# Mutating a minibinder against dihydroorotase

The surface this binder covers combines short stretches of β-strand with the loops beside them, where exposed phenylalanine and leucine side chains lie among glycines and arginines. It belongs to a dihydroorotase from Gemmatimonadota, and the sequence used here may be a single domain of that protein.

Target sequence: MTTTVRVFVNGRGLDAPAGGTALDAVSVHSSADAAAVHEGRLLVTDSRGLPVPADTPLFNGALFRLIPNRERDAADPATQFDS

Starting binder, a helical minibinder of 94 residues: DFSIFFIIFFIIRELLRKSGPKRLVRKIERLAFEFLELARNNPEDFNIIFRRFLTDSIDLLEEIEKEADDKDEEEKEEFRLLKKALKKYLKIQQ

Here is the predicted structure of the unmutated complex.
């Protein structure tokens, strides 16, 4: 097994594979959330709240948050009428 | 520990309040909130989390330098010195 890096998903620290990606870190956090990211239901954002690709490389101290994809939420009546 | 964090946060926020854009005051306050949440929930990861706060704060200070044309030269120097001090501190924190 290769070494790990320390990362944070939704405010929780975890060890993810060195050389892995943001999706790998999300998979360690929650396989259900990883599936939602893969399906486009969740977006991965960085420490500034900006969306990043799921294949973003990991490093020690990488910070990710998972947010609902607004296009998926647009099917929700409450979000469709935001104008 | 948290004393150093609060000193750094206060210094940055006060300089921004006096001579920076209002949007950057909100940004440093958001960064500080993120730091406190992460450090509270992951106390053994304090050093990694603090390095993240310092890195993001340095990036914020560089936004000021890009907008510096209208600022007082003494205030611009204070931001530059603070940025340099943070970079030096971050380098030691490796």
């Amino acid at each position: 097994m290769t070494t790990t890096v320390r990362v944070f998903v939704n405010g929780r620290g975890l060890d993810a594979p060195a050389g892995g990606t943001a999706l790998d870190a999300v998979s360690v956090h929650s396989s259900a959330d990883a599936a939602a990211v893969h399906e486009g239901r969740l977006l991965v954002t960085d420490s500034r709240g900006l969306p990043v690709p799921a294949d973003t490389p990991l490093f020690n101290g990488a910070l990710f948050r998972l947010i609902p994809n607004r296009e998926r939420d647009a099917a929700d009546p409450a979000t469709q009428f935001d104008s | 520990d948290f004393s150093i964090f609060f000193i750094i946060f206060f210094i940055i926020r006060e300089l921004l309040r006096k001579s920076g854009p209002k949007r950057l005051v909100r940004k440093i306050e958001r960064l500080a909130f993120e730091f406190l949440e992460l450090a509270r929930n992951n106390p053994e990861d304090f050093n990694i989390i603090f390095r993240r706060f310092l890195t993001d704060s340095i990036d914020l200070l560089e936004e000021i330098e890009k907008e510096a044309d209208d600022k007082d030269e003494e205030e611009k120097e204070e931001f530059r010195l603070l940025k340099k001090a943070l970079k030096k501190y971050l380098k030691i924190q490796q």

All structures and binding outcomes here are computed predictions, with no experimental measurements behind them.

The starting binder meets the target with helix 2, helix 3 and the loop between them. Each variant is made from the best design so far, called the parent, and compared with it.

## L38E

L38E weakens predicted binding. In the parent, L38 on helix 2 rests against target F8, G11 and L63. Glutamate reaches the same residues, and binder R52 picks up a contact with target L63, but a carboxylate now lies on a largely nonpolar patch. The likely cost is stripping water from a charge that has no partner there. L38 stays.

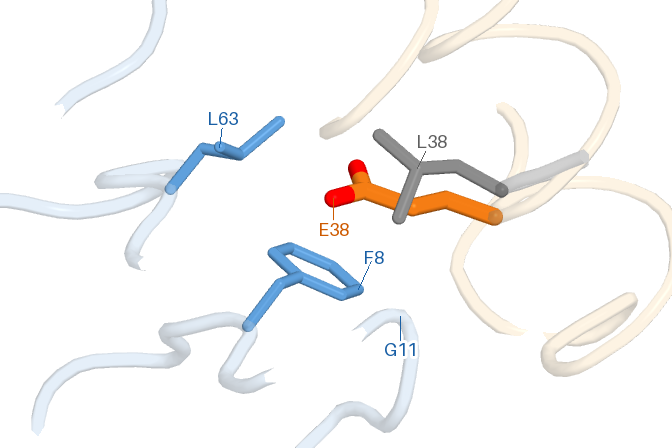
L38E beside target F8, G11 and L63, with the old side chain in gray, the new one in orange and target residues in blue. Here and below, any dashes link polar atoms that lie close in one sampled model; the text goes by what most predictions agree on, which may be fewer bonds.

## E34K

Think of E34K as a neutral mutation for predicted binding. Binder E34, on helix 2, forms a salt bridge with target R65, whereas lysine hydrogen-bonds to the backbone of target S47. Elsewhere, binder E37 loses its bridge to target R65 and binder I48 leaves target F8, while binder E44 and R52 gain contacts with target R6 and G61, respectively. The gains and losses appear to cancel, and the parent keeps E34.

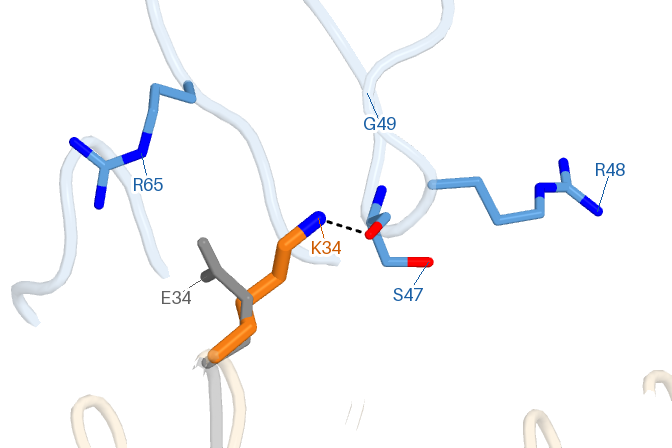
E34K with target S47, R48, G49 and R65.

## I48S

With I48S in place, the binder is predicted to bind the target far worse. The parent's I48, on helix 3, lies against target R6 and F8. With serine, the binder cannot be placed reliably on the target, so there are no new contacts to compare. A small polar side chain probably leaves out nonpolar bulk that this site needs. The mutation is dropped.

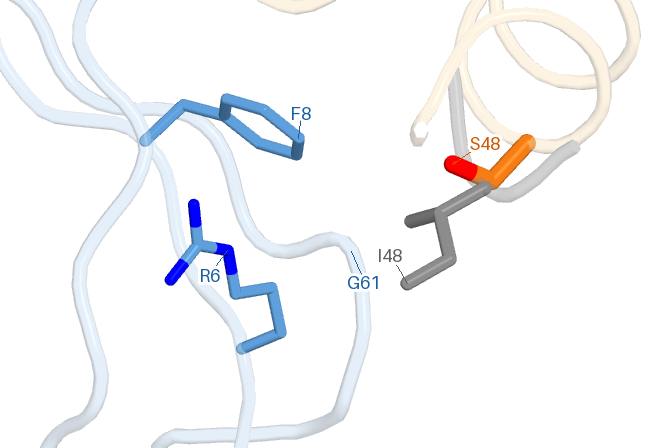
I48S with target R6, F8 and G61.

## K27Q

Should the binder carry K27Q, its affinity for the target is expected to rise. K27, on helix 2, has no lasting contact with the target, but glutamine both hydrogen-bonds to target R48 and lies against it. A neutral amide plausibly approaches arginine more easily than a positive lysine does.

Binder R30 also settles against target R48, although it comes near the like charge of target R65. Binder R52 gains target G61, and binder I48 loses target F8. This variant becomes the parent.

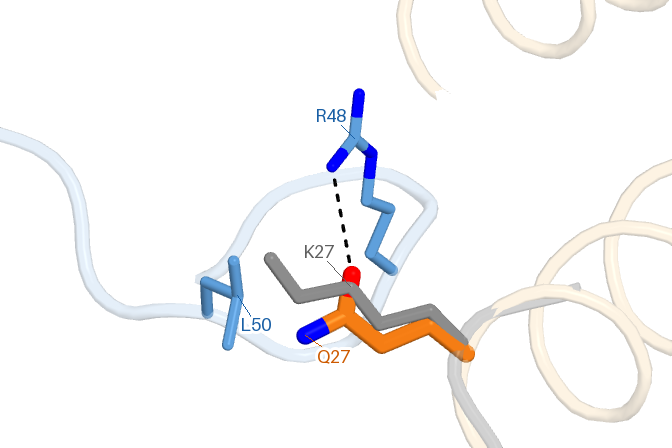
K27Q with target R48 and L50, the old binder laid onto the new pose.

## I49K

Against the parent, the I49K variant loses heavily on predicted affinity. Binder I49, on helix 3, touches the ring of target F8, and the lysine variant yields no trustworthy model of the complex. As with L38E, the likely trouble is a charge placed against a nonpolar surface. I49 is retained.

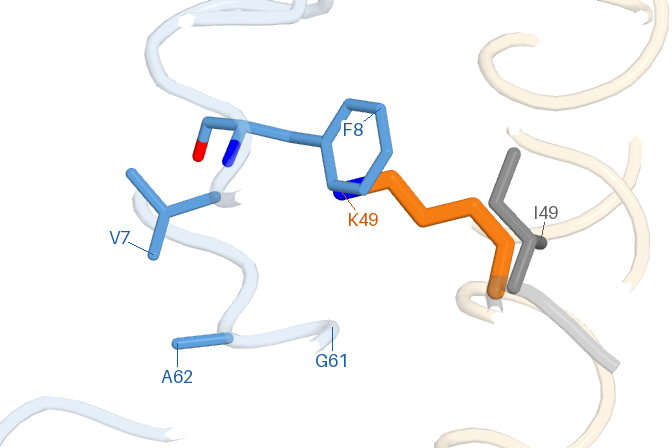
I49K with target V7, F8, G61 and A62, the variant laid onto the parent's pose.

## Q27R

Q27R weakens modelled binding. The glutamine's hydrogen bond and packing with target R48 disappear, and arginine finds no stable partner. Binder R30 also leaves target R48, and binder R52 leaves target F59. Both lysine and arginine fail to engage from position 27, which suggests that target R48 repels a positive charge here. Q27 stays.

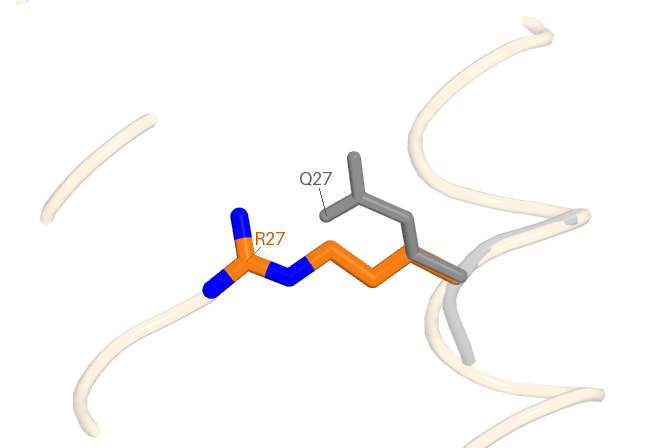
Q27R, the old binder laid onto the new pose, with no target residue close enough to draw.

## E63W

Think of E63W as a downgrade to predicted binding. In the parent, E63 on helix 3 forms a salt bridge with target R48. Tryptophan, for all its size, makes no consistent target contact, and R48 also loses its hydrogen bond to binder Q27 and its packing with binder R30. The glutamate may hold that arginine in position for the other two. The parent keeps E63.

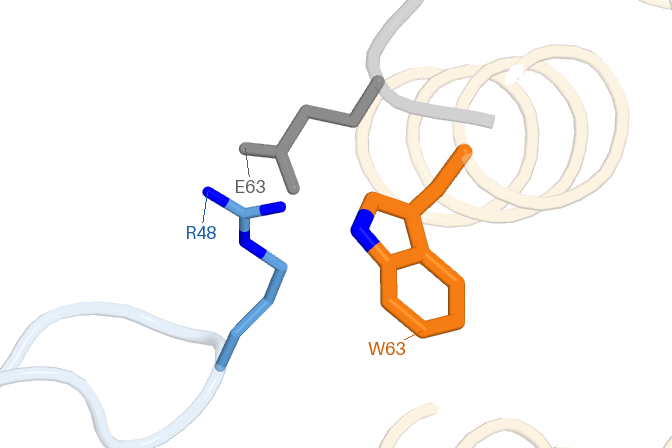
E63W with target R48.

## R52Q

With R52Q in place, the binder is predicted to bind about as well as before. Binder R52, on helix 3, lies across target F59 and G61 and hydrogen-bonds to the backbone of target N60. Glutamine keeps the packing without that bond, suggesting that neither the bond nor the positive charge contributes much. With no clear gain, R52 remains.

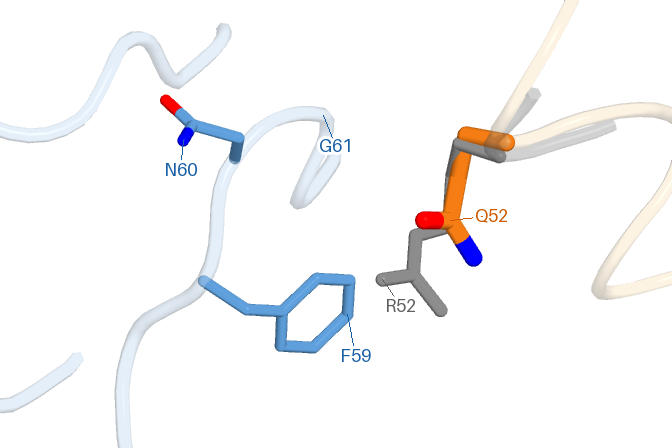
R52Q with target F59, N60 and G61.

## I48L/L60I

Should the binder carry I48L/L60I, its computed affinity will rise. Both positions are on helix 3. The parent's I48 contacts target R6 and N60, and leucine extends this to target F8 and G61. Binder L60 only grazes target R48, whereas isoleucine sits against it.

Each swap preserves size and hydrophobicity while moving a branch point, so a better fit of shapes is the likely explanation. Neither is tested alone, and the credit belongs to the pair. Both are carried forward.

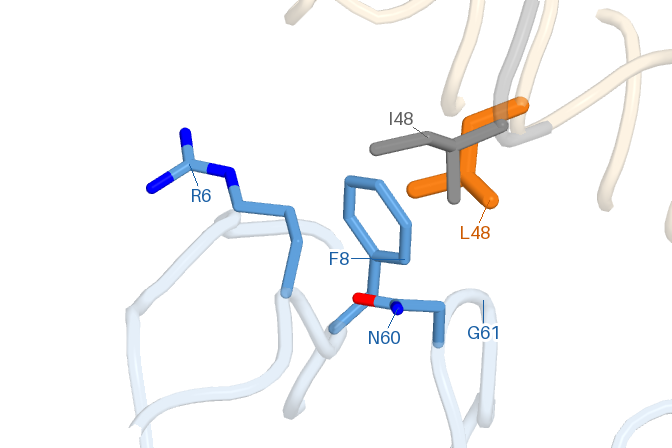
I48L with target R6, F8, N60 and G61.

## N42Y

Against the parent, the N42Y variant wins on predicted affinity. Binder N42, in the loop between helices 2 and 3, touches target F8 and hydrogen-bonds to the backbones of target G11 and G13. Tyrosine gives up the G11 bond, keeps one to G13, and spreads over target F8, R12 and G13. Its ring plausibly suits a glycine-rich surface, where few side chains obstruct a close approach.

Binder F35 also gains contact with target S47 and L63. The gains seem to outweigh the loss of the salt bridges from binder E37 and E44 to target R65 and R6, and of binder L48's contact with target F8. This variant is the new parent.

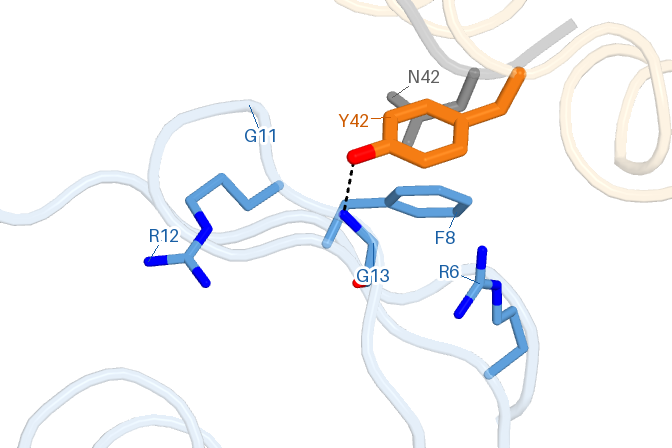
N42Y with target R6, F8, G11, R12 and G13.

## F33E

F33E weakens predicted binding. Neither residue at this helix 2 position keeps in contact with the target, so direct contacts do not explain the result. Nearby, binder F35 loses target S47 and L63, while binder E37 regains its bridge to target R65. The mutation may alter how the helix sits. F33 stays.

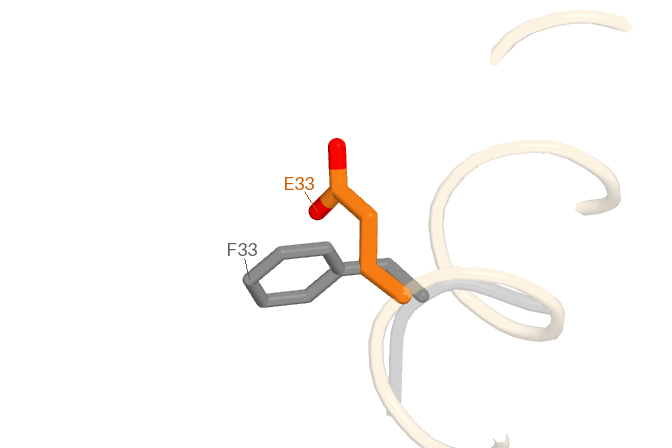
F33E, with no target residue near enough to show.

## R30T/F33E

Think of R30T/F33E as a downgrade to modelled binding. Binder R30, on helix 2, lies along target R48 and G49, while the shorter threonine reaches only R48. Position 33 again has no steady target partner, and binder F35 and E37 change just as they do with F33E alone. Since F33E already carries a penalty, threonine's own effect is unclear, beyond failing to rescue it. Neither mutation is kept.

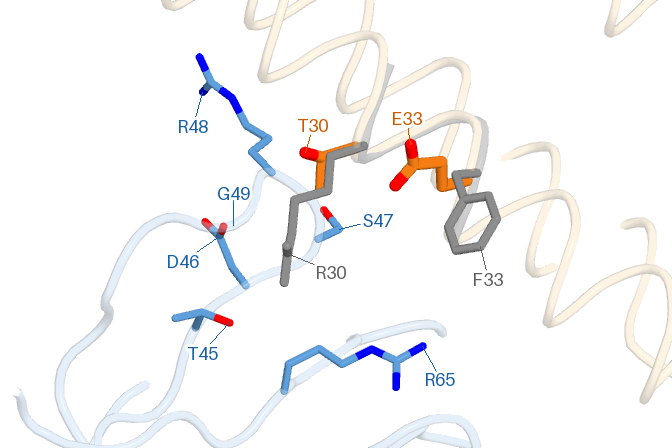
R30T/F33E with target T45, D46, S47, R48, G49 and R65.

## F35N

With F35N in place, the binder is expected to bind much worse. The ring of F35, on helix 2, covers target S47 and L63. Asparagine merely brushes L63, and binder E34 loses its contact with that target leucine too. The smaller polar side chain probably leaves a gap over a hydrophobic spot. The parent keeps F35.

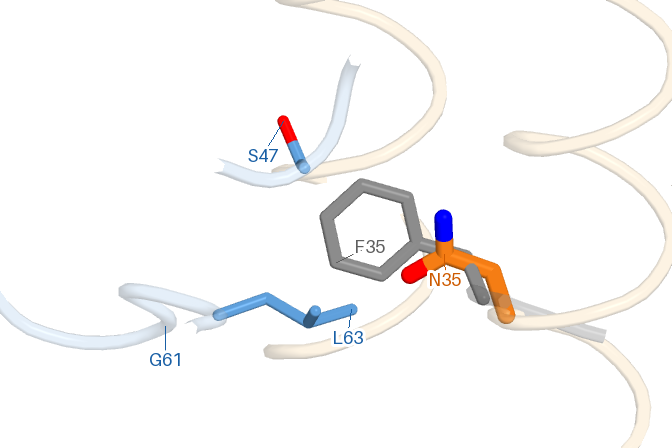
F35N with target S47, G61 and L63.

## E34Y

Should the binder carry E34Y, its predicted affinity will fall sharply. Tyrosine retains the glutamate's packing against target L63 and R65 but cannot form the salt bridge. Binder Q27 and R30 also lose their packing against target R48, and binder R30 leaves target G49.

The missing bridge is unlikely to be the whole cause, because E34K gives it up without penalty in an earlier parent. The bulky ring may instead displace helix 2. E34 is retained.

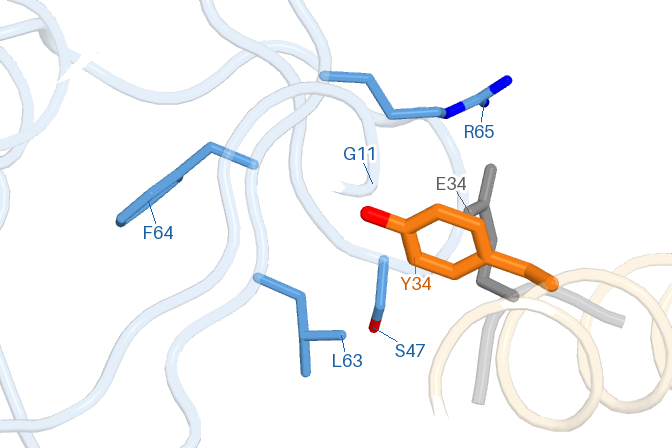
E34Y with target G11, S47, L63, F64 and R65.

## R30T/R52K

Against the parent, the R30T/R52K variant loses by a wide margin on computed affinity. Binder position 30 gives up target R48 and G49 and only skims target S47. Lysine at binder position 52 leaves target F59 and G61 to hydrogen-bond with target S47 and touch target L63, the same residues that binder F35 now loses. Binder E37 regains its bridge to target R65.

Lysine may be competing with F35 for space, but neither mutation is tested alone, so the loss cannot be assigned to one. Both are dropped.

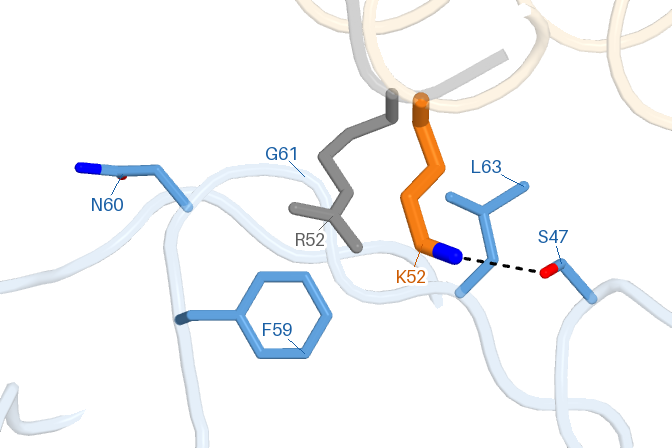
R52K with target S47, F59, N60, G61 and L63.

## F2I/F33E

F2I/F33E greatly weakens predicted binding. Binder positions 2, on helix 1, and 33 have no stable target contact before or after. Even so, binder E34 and F35 lose target L63, which binder R52 picks up, and F35 also leaves target S47. The drop exceeds that of F33E alone, suggesting that F2I adds harm in this background, perhaps through the binder's own fold. The parent is unchanged.

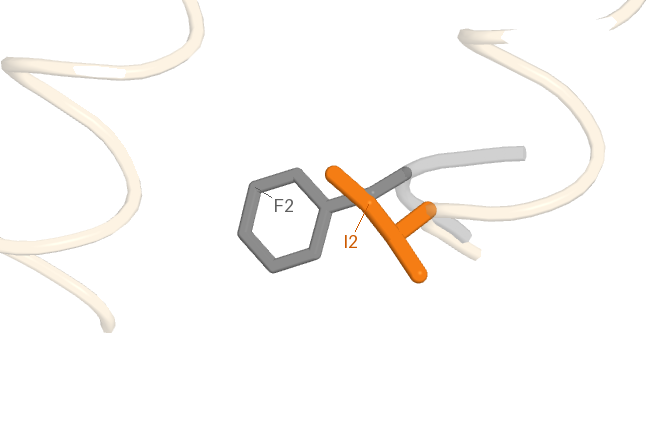
F2I, with no target residue within drawing distance.

## The final design: K27Q/N42Y/I48L/L60I

The best design is the parent established by N42Y. It is predicted to bind far better than the starting binder, and its interface is modelled with confidence.

Final sequence: DFSIFFIIFFIIRELLRKSGPKRLVRQIERLAFEFLELARNYPEDFNLIFRRFLTDSIDILEEIEKEADDKDEEEKEEFRLLKKALKKYLKIQQ

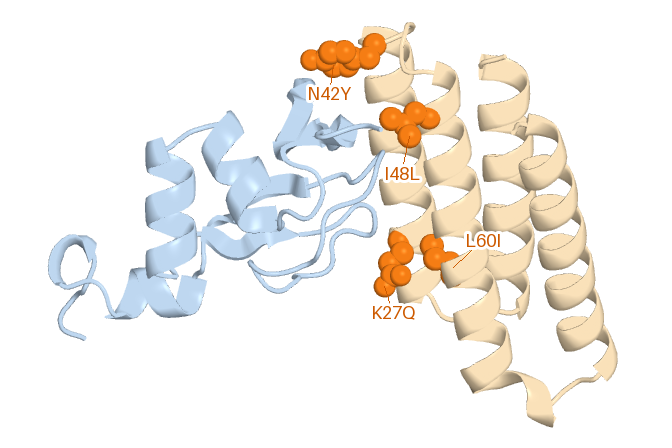
The whole final complex, with the target in pale blue, the binder in pale orange and the side chains that differ from the start as orange spheres.

## What this target wants from a binder

The predictions favor hydrophobic side chains over and around target F8 and L63, supplied by binder F35, L38, L48 and I49. Beside them, they favor tyrosine at binder position 42, which combines ring packing with a hydrogen bond to the backbone of target G13.

Around target R48, they favor a neutral hydrogen-bonding residue at binder position 27 and an acid at 63, with binder R30, L31 and I60 packed alongside. The support for I60 and L48 over their isomers applies only to the pair. Binder D45 and D56 add polar contacts with target R6 and S47, though no variant tests them. There is some latitude at binder position 52, where glutamine preserves packing against target F59 and G61, and at 34, which tolerates lysine in the starting design.

The predictions argue against charged or small polar residues in the hydrophobic center, a positive charge at binder position 27, and bulky aromatics in place of binder E34 or E63. They also favor keeping binder F33, and probably F2, even though neither makes steady contact with the target.